Side-chain swaps in a minibinder against a Dyadobacter DUF2383 protein

The starting design is a helical minibinder of 86 residues, modelled against a DUF2383 domain-containing protein from Dyadobacter. All structures and binding effects here are computed predictions, and none is an experimental result.

Target: MEESKGNEFIQMIRALWNEQKKREVLYLEALKKEGMGPFRRVLSQGHVSALLFQKEIRAVYDYFKCFLNDKELADQNQITSRTSLQILDNANGKEEVASCLKKIEATVMQLYKAISGYLEKEPEAQRLMDEHLIRTSEFHEMLCKLESGGRRGYSLTAAA

Starting binder: MSSRSSFFSAYLRRLRRSFVESFIEALEEFDDFTEEVEDLKKLSSSDMDPEFYSNLFDIIDKIFSRNDDVDDKVFELIVEALKKID

Predicted structure:
């Protein structure tokens, strides 16, 4: 892998990890809100997926660092956007919470789509990133439906 | 067929298995989740299954269908268990 492409790839992996860290915090704060009801099932799935995706993204980073500069992920590991937390804090009800959360899912989807071009020679890492993209897209779709009114066409048990 | 790809697959499989095993340990502190523990044990044996996340989310959905007080305590224990994974 060319060094300039390797640096871009590492920056994308770091961006993905940081967005998953943001998802972790945002879903946890959403779970603390009252009146979420059955939406708590989706919020719990979002939080758990963020925790596991972080570990799997770290696995991708660890796998590739033997071919890239010896920089550690932890050097830039930082935290939640205050703007996102402020918007979530001010959200009232599940529709507004869904509106807030769908934005980070959209950001994460774009990152997973962009990283695909760096994994052409690494089929197992590509398969993992594609799996993450599929799950992120499903979360985004569910959140869009909940934002649109929440009373139509969505069932957690029917999503199988 | 890269030997690095084989290493990566094995590493991922171990990571997912460790996650599921920690989840099981957290749930076994409660008497209420025998079925979900059995579901997680089945999931652990299929950790490279393309339906891994779908099945995991179904199990989480079952856990959170009980009541809000139990759900919060279980969730906190799951999060603590996940922090212990190496």
């Amino acid at each position: 892998m060319e060094e300039s492409k390797g640096n871009e790839f590492i920056q994308m992996i770091r961006a993905l990890w940081n967005e998953q860290k943001k998802r972790e915090v945002l879903y946890l704060e959403a779970l603390k809100k009252e009146g979420m009801g059955p939406f708590r099932r989706v919020l719990s799935q979002g939080h758990v997926s963020a925790l596991l995706f972080q570990k799997e993204i770290r696995a991708v980073y660890d796998y590739f660092k033997c071919f890239l500069n010896d920089k550690e992920l932890a050097d830039q590991n930082q935290i939640t956007s205050r703007t996102s937390l402020q918007i979530l804090d001010n959200a009232n009800g599940k529709e507004e919470v869904a509106s807030c959360l769908k934005k980070i899912e959209a950001t994460v989807m774009q990152l997973y789509k962009a990283i695909s071009g760096y994994l052409e020679k690494e089929p197992e890492a590509q398969r993992l990133m594609d799996e993450h993209l599929i799950r992120t897209s499903e979360f985004h779709e569910m959140l869009c439906k909940l934002e649109s009114g929440g009373r139509r066409g969505y069932s957690l048990t029917a999503a199988a | 067929m890269s030997s690095r790809s084989s290493f990566f697959s094995a590493y991922l499989r171990r990571l997912r298995r460790s996650f599921v095993e920690s989840f099981i340990e957290a749930l076994e502190e409660f008497d209420d989740f025998t079925e979900e523990v059995e579901d997680l044990k089945k999931l652990s044996s299929s950790d490279m299954d393309p339906e891994f996340y779908s099945n995991l989310f179904d199990i989480i959905d079952k856990i959170f269908s009980r009541n809000d007080d139990v759900d919060d305590k279980v969730f906190e224990l799951i999060v603590e268990a996940l922090k212990k994974i190496d």

The binder's first helix runs along the target from Tyr63 to Val48. Its third helix lies across target Arg41, Ser44, Gln45 and Leu52, and its fourth reaches target Leu31, Arg40 and Leu51. Every swap below is made in the binder.

Q: Serine 65, in the third helix, only grazes target Arg41. What happens on changing serine 65 to aspartate?

A: Predicted binding is improved. Asp65 forms a salt bridge with Arg41, so the gain probably comes from placing a negative charge beside a positive one. This mutant becomes the best design so far.

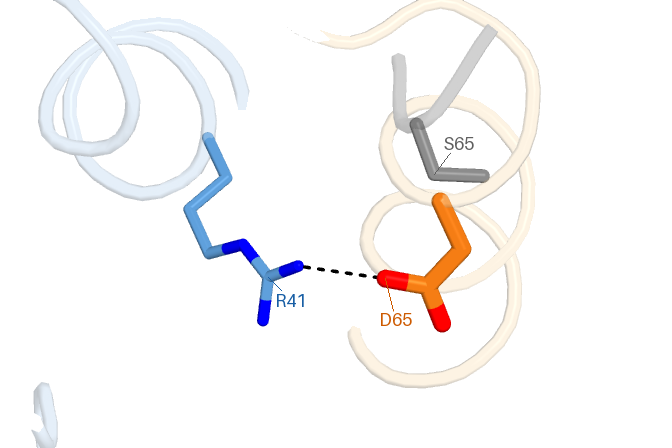
Serine 65 to aspartate beside target Arg41, with the old side chain gray, the new one orange and target residues blue. These views use one predicted model apiece and draw its polar contacts as dashes; only those that persist from model to model count as bonds in the text.

Q: In the first helix, Phe8 nestles among target Ala59, Val60, Tyr63, Glu124 and Ala125, while Arg16 pairs with target Glu56 and Glu131. How does phenylalanine 8 to leucine, with arginine 16 to isoleucine, fare?

A: Predicted binding is sharply reduced, and the mutant is discarded. Leu8 keeps most of the ring's neighbours but loses Glu124, and Ile16 cannot make the salt bridges. Lost charge pairing and a less well filled pocket could both contribute.

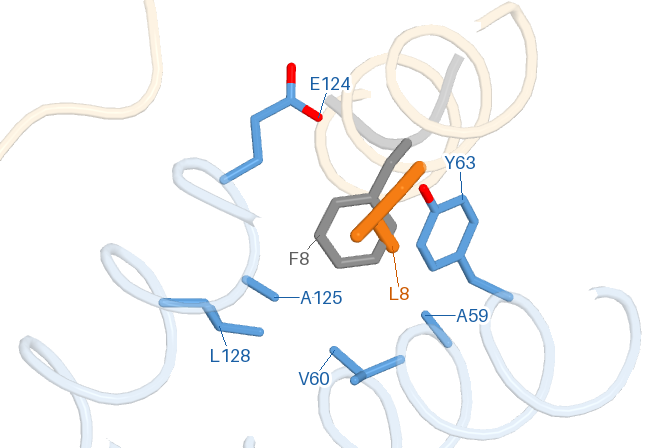
Phenylalanine 8 to leucine, with target Ala59, Val60, Tyr63, Glu124, Ala125 and Leu128.

Q: Leu12, also in the first helix, rests against target Leu128. What does leucine 12 to isoleucine do?

A: The swap is predicted to be neutral and is set aside. Ile12 keeps Leu128 and also meets target Glu56. Either isomer apparently supplies enough hydrophobic surface.

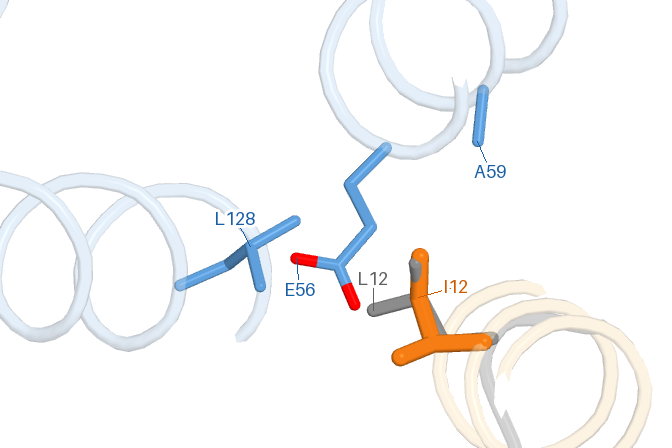
Leucine 12 to isoleucine, with target Glu56, Ala59 and Leu128.

Q: Phe64 in the third helix lies against target Arg40, Arg41 and Ser44, and Val79 in the fourth touches target His47. What follows from phenylalanine 64 to threonine plus valine 79 to threonine?

A: The pair is predicted to be beneficial, and both swaps are carried forward. Thr64 hydrogen-bonds to Ser44, while Thr79 hydrogen-bonds to His47 and touches target Leu51. Small hydroxyl-bearing side chains seem to suit these polar partners, though neither swap can be credited alone.

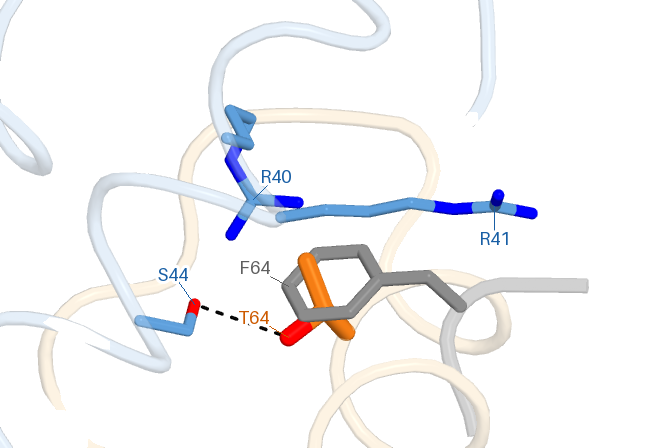
Phenylalanine 64 to threonine, with target Arg40, Arg41 and Ser44.

Q: Val70 sits in a binder loop without lasting target contact. What is the effect of valine 70 to histidine?

A: Predicted binding is essentially unchanged, and valine stays. His70 only brushes target Arg40, probably too lightly to matter.

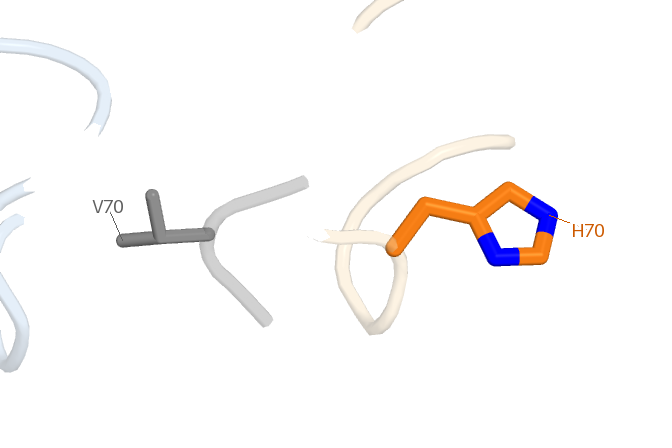
Valine 70 to histidine, with the old binder laid onto the new pose and no target residue near enough to draw.

Q: Near the binder's tail, Ile85 touches target Lys55 and makes a backbone hydrogen bond with it. How does isoleucine 85 to methionine compare?

A: It is predicted to be neutral and is not kept. Met85 still leans on Lys55 without the hydrogen bond, suggesting that this bond contributes little.

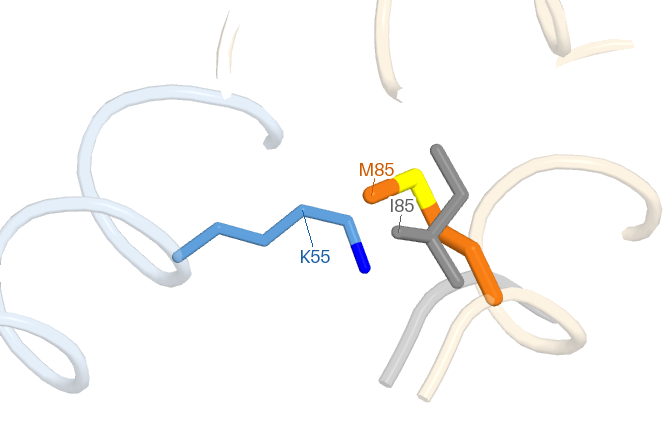
Isoleucine 85 to methionine beside target Lys55.

Q: Leu12 now touches target Glu56 and Leu128. Asp61, in the third helix, lies against target Arg41 and hydrogen-bonds to target Gln45. What comes of leucine 12 to isoleucine with aspartate 61 to alanine?

A: Predicted binding is improved, making this the best design so far. Ile12 keeps Leu128, Ala61 still touches Arg41, and the backbone of binder Phe57 regains a hydrogen bond with Gln45. Since the isoleucine was neutral alone on an earlier design, alanine is the likelier cause. With binder Asp65 already pairing with Arg41, a smaller, uncharged neighbour may let the helix settle better.

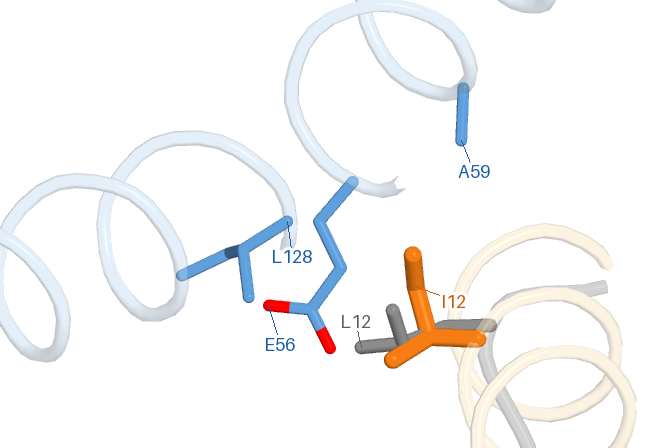
Leucine 12 to isoleucine, with target Glu56, Ala59 and Leu128.

Q: Ser9 in the first helix hydrogen-bonds to target Glu124, and Phe75 in the fourth covers target Leu31, Ser44 and Val48. What about serine 9 to glutamate and phenylalanine 75 to alanine?

A: The combination is predicted to be deleterious and is dropped. Glu9 gains a salt bridge with target Arg127 but sits near the like charge of Glu124. Ala75 loses the ring's contacts and just grazes target Leu28 and His47. Repulsion, an uncovered hydrophobic patch or both may be responsible.

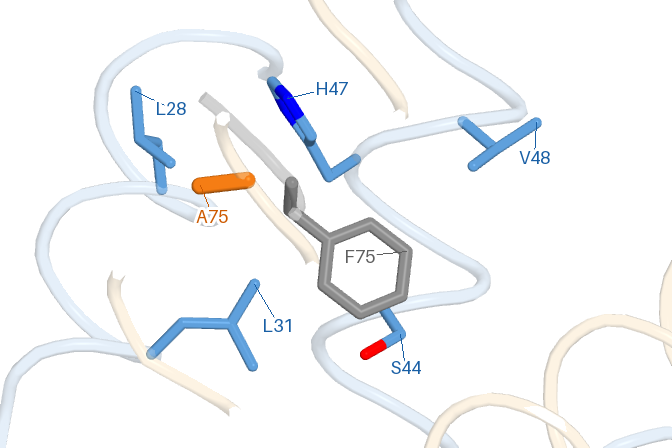
Phenylalanine 75 to alanine, with target Leu28, Leu31, Ser44, His47 and Val48.

Q: At opposite ends of the binder, Ser5 touches target Glu124 and Ile85 touches target Lys55. What results from serine 5 to leucine with isoleucine 85 to valine?

A: Predicted binding is about the same, so neither is adopted. Leu5 spreads over target Glu122, Pro123 and Glu124, and Val85 meets Lys55 through a backbone hydrogen bond. Both positions look peripheral and tolerant.

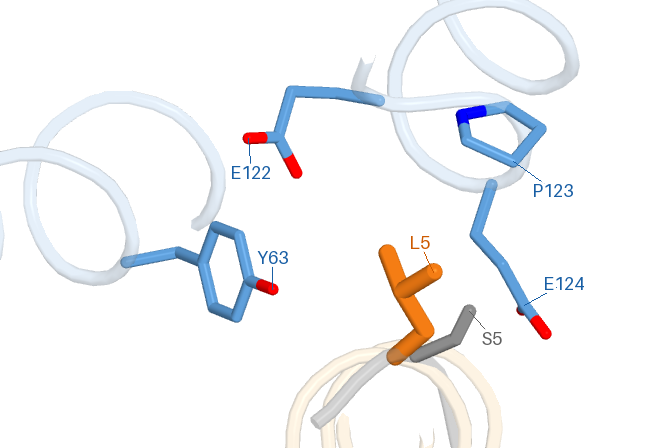
Serine 5 to leucine, with target Tyr63, Glu122, Pro123 and Glu124.

Q: Ser9 hydrogen-bonds to target Glu124, and Asp71 in the fourth helix forms a salt bridge with target Arg40. How do serine 9 to alanine and aspartate 71 to threonine fare?

A: Together they are predicted to be neutral, and the best design so far stands. Ala9 still touches Glu124, so the hydroxyl seems dispensable. Thr71 hydrogen-bonds to Arg40, and binder Asp72 takes up a salt bridge with that arginine, perhaps compensating.

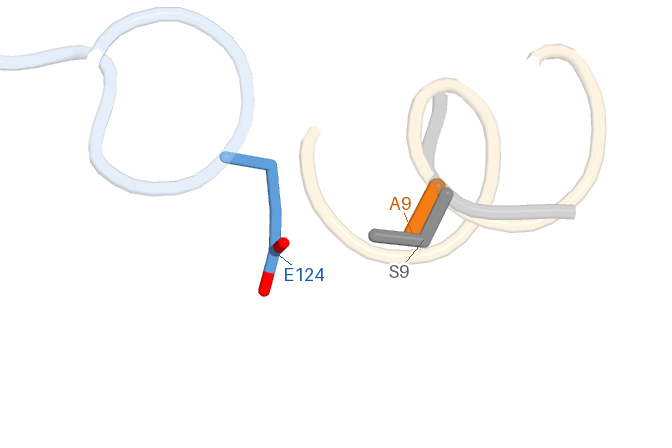
Serine 9 to alanine beside target Glu124.

Q: Leu15 in the first helix lies along target Lys55 and Glu56, and Asp65 pairs with target Arg41. What happens with leucine 15 to lysine and aspartate 65 to glutamate?

A: Predicted binding is reduced, and both are left behind. Glu65 preserves the salt bridge, whereas Lys15 loses the leucine's contacts and only skims target Ala59. Suspicion falls on the lysine, whose charge may sit poorly near Lys55, but it is not tested alone.

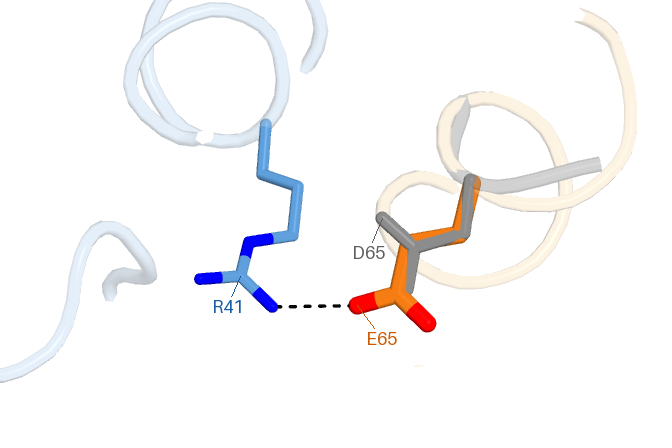
Aspartate 65 to glutamate beside target Arg41.

Q: Tyr11, in the first helix, rests on target Ala59. What does tyrosine 11 to arginine do?

A: The swap is predicted to be neutral, so tyrosine remains. Arg11 keeps Ala59 and adds a salt bridge with target Asp62. If that bridge is exposed, competition from water could explain why it brings no clear gain.

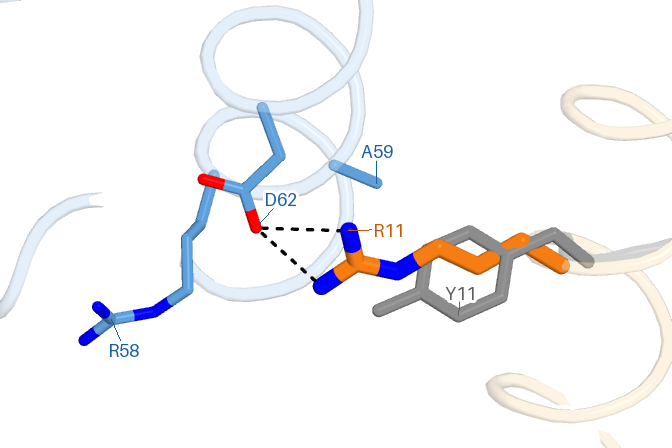
Tyrosine 11 to arginine, with target Arg58, Ala59 and Asp62.

Q: Glu36, in the second helix, has no persistent target contact. What follows from glutamate 36 to proline?

A: Predicted binding is unchanged, and the swap is not retained. Pro36 likewise stays clear of the target. Proline can disrupt a helix, so this result should not be taken as evidence that folding is unaffected.

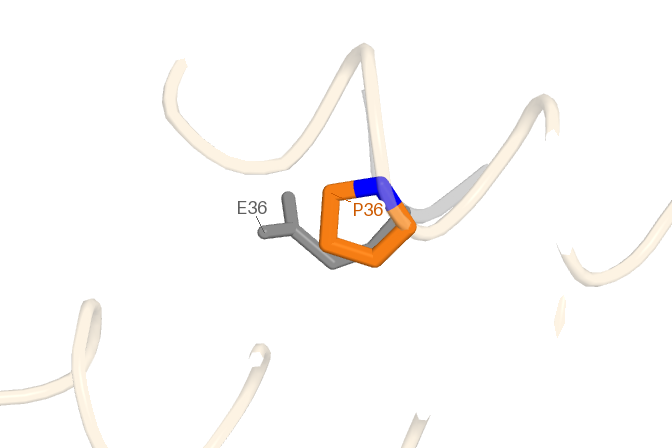
Glutamate 36 to proline, with no target residue close enough to draw.

Q: Ile60 in the third helix sits against target Ser44, Gln45 and Val48, while Asp71 pairs with target Arg40. How does isoleucine 60 to valine, with aspartate 71 to threonine, compare?

A: The mutant is predicted to be neutral and is passed over. Val60 keeps the same neighbours, probably because it shares isoleucine's branching near the backbone. Thr71 hardly reaches Arg40, again suggesting that this salt bridge is optional.

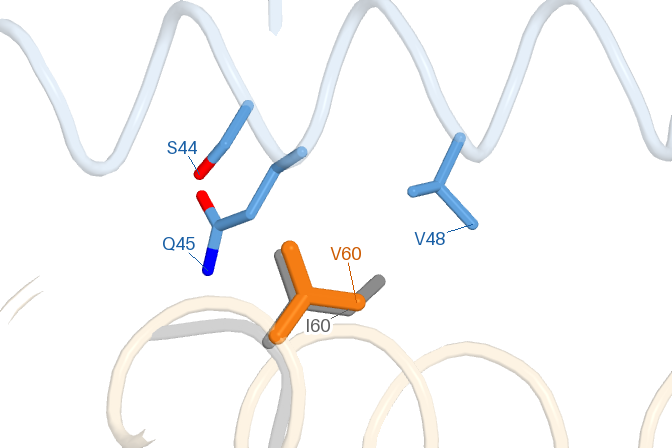
Isoleucine 60 to valine, with target Ser44, Gln45 and Val48.

Q: Ser5, early in the first helix, touches target Glu124. What is the effect of serine 5 to glutamate?

A: Predicted binding is effectively unchanged, and serine stays. Glu5 makes no stable target contact and presumably turns toward water. As with leucine here, the choice seems to matter little.

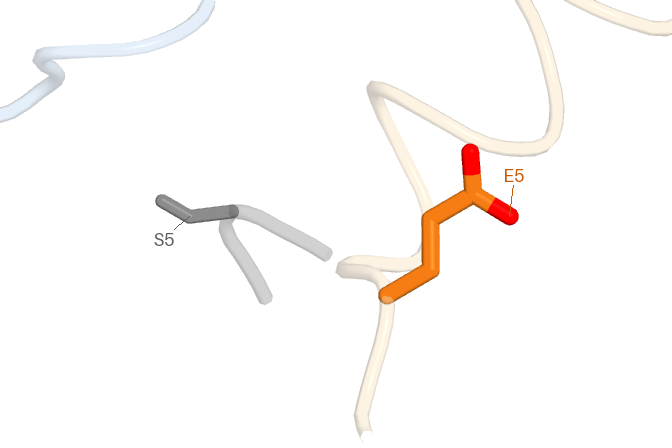
Serine 5 to glutamate, with the old binder laid onto the new pose and no target residue near enough to draw.

Q: Phe19 in the first helix contacts target Val48, Leu51, Leu52 and Lys55. Tyr53 in the third contacts target Leu52, Phe53, Glu131 and Arg135 and hydrogen-bonds to target Glu56. What comes of phenylalanine 19 to tyrosine plus tyrosine 53 to arginine?

A: The pair is predicted to be strongly deleterious and is rejected. Tyr19 hydrogen-bonds to Glu56 but keeps only Leu52 of its former partners. Arg53 forms a salt bridge with Glu131 while losing Leu52 and Glu56, and binder Phe52 also leaves Leu52. The new polar bonds apparently cannot repay the lost hydrophobic packing, though each swap's share is unknown.

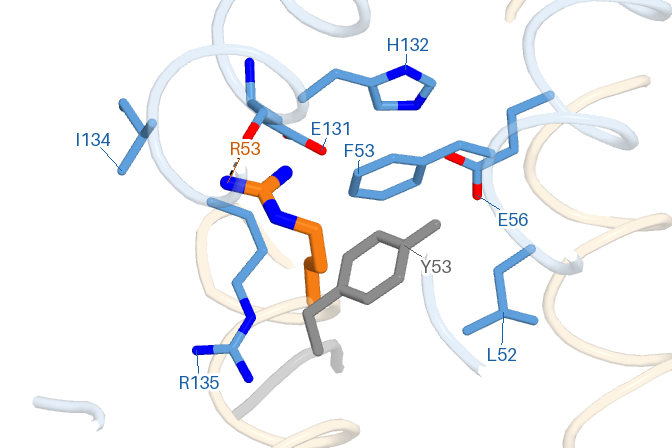
Tyrosine 53 to arginine, with target residues including Leu52, Phe53, Glu56, Glu131 and Arg135.

Q: Phe8 sits among target Ala59, Val60, Tyr63, Glu124, Ala125 and Leu128, and Phe19 spans target Val48, Leu51, Leu52 and Lys55. What about phenylalanine 8 to tyrosine with phenylalanine 19 to valine?

A: Predicted binding is greatly reduced, so both phenylalanines stay. Tyr8 loses Ala59, and Val19 reaches only Leu52. Valine is probably too short for this patch, and a hydroxyl may fit poorly in the pocket at position 8. Every mutant altering either ring fares much worse, although each carries another swap.

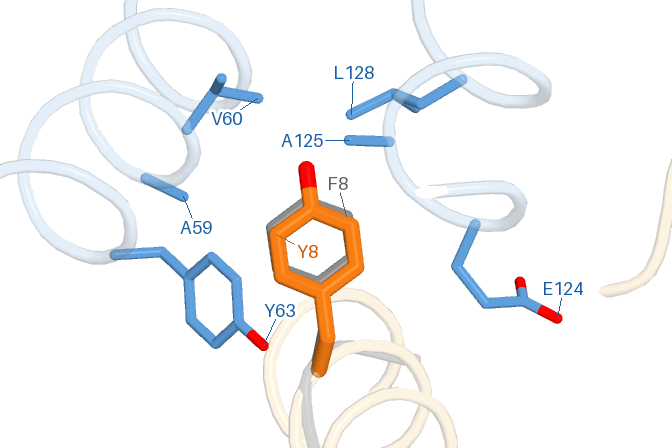
Phenylalanine 8 to tyrosine, with target Ala59, Val60, Tyr63, Glu124, Ala125 and Leu128.

Q: Ile60 meets target Ser44, Gln45 and Val48, and Phe75 covers target Leu31, Ser44 and Val48. What results from isoleucine 60 to leucine and phenylalanine 75 to leucine?

A: This mutant is predicted to be deleterious and is not carried forward. Leu60 loses Ser44, and Leu75 keeps only Leu31. Together with the earlier alanine mutant, this suggests that position 75 needs a broad ring, though the altered shape at position 60 may also cost something.

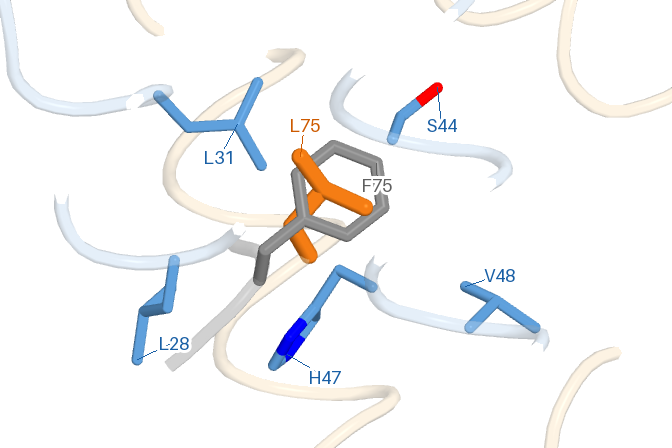
Phenylalanine 75 to leucine, with target Leu28, Leu31, Ser44, His47 and Val48.

The best design overall combines leucine 12 to isoleucine, aspartate 61 to alanine, phenylalanine 64 to threonine, serine 65 to aspartate and valine 79 to threonine. Its predicted binding is greatly improved over the start, and its interface is modelled with confidence.

Final binder: MSSRSSFFSAYIRRLRRSFVESFIEALEEFDDFTEEVEDLKKLSSSDMDPEFYSNLFDIIAKITDRNDDVDDKVFELITEALKKID

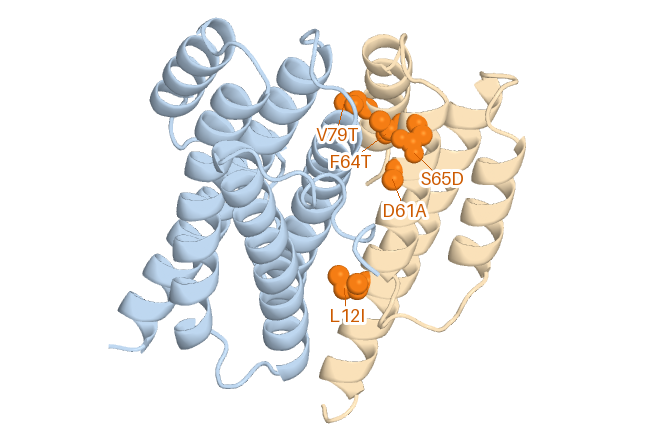
The final complex, with the target pale blue, the binder pale orange and side chains that differ from the start as orange spheres.

For this target, the predictions favor an aromatic core: binder Phe8 in the pocket by target Val60 and Tyr63, Phe19 and Tyr53 around target Leu52, and Phe75 over target Leu31 and Val48. They support keeping binder Leu15 and Arg16, the latter facing target Glu56 and Glu131, with leucine or isoleucine at 12 and isoleucine or valine at 60. Most of this evidence comes from paired swaps.

On the polar side, they favor aspartate at binder position 65 for target Arg41, alanine at 61, and threonines at 64 and 79 for target Ser44 and His47. Binder positions 5, 11, 36, 70, 71 and 85 tolerate the changes tried. The predictions argue against shrinking the core rings or trading their packing for polar bonds and, more tentatively, against placing like charges beside target Lys55 or Glu124.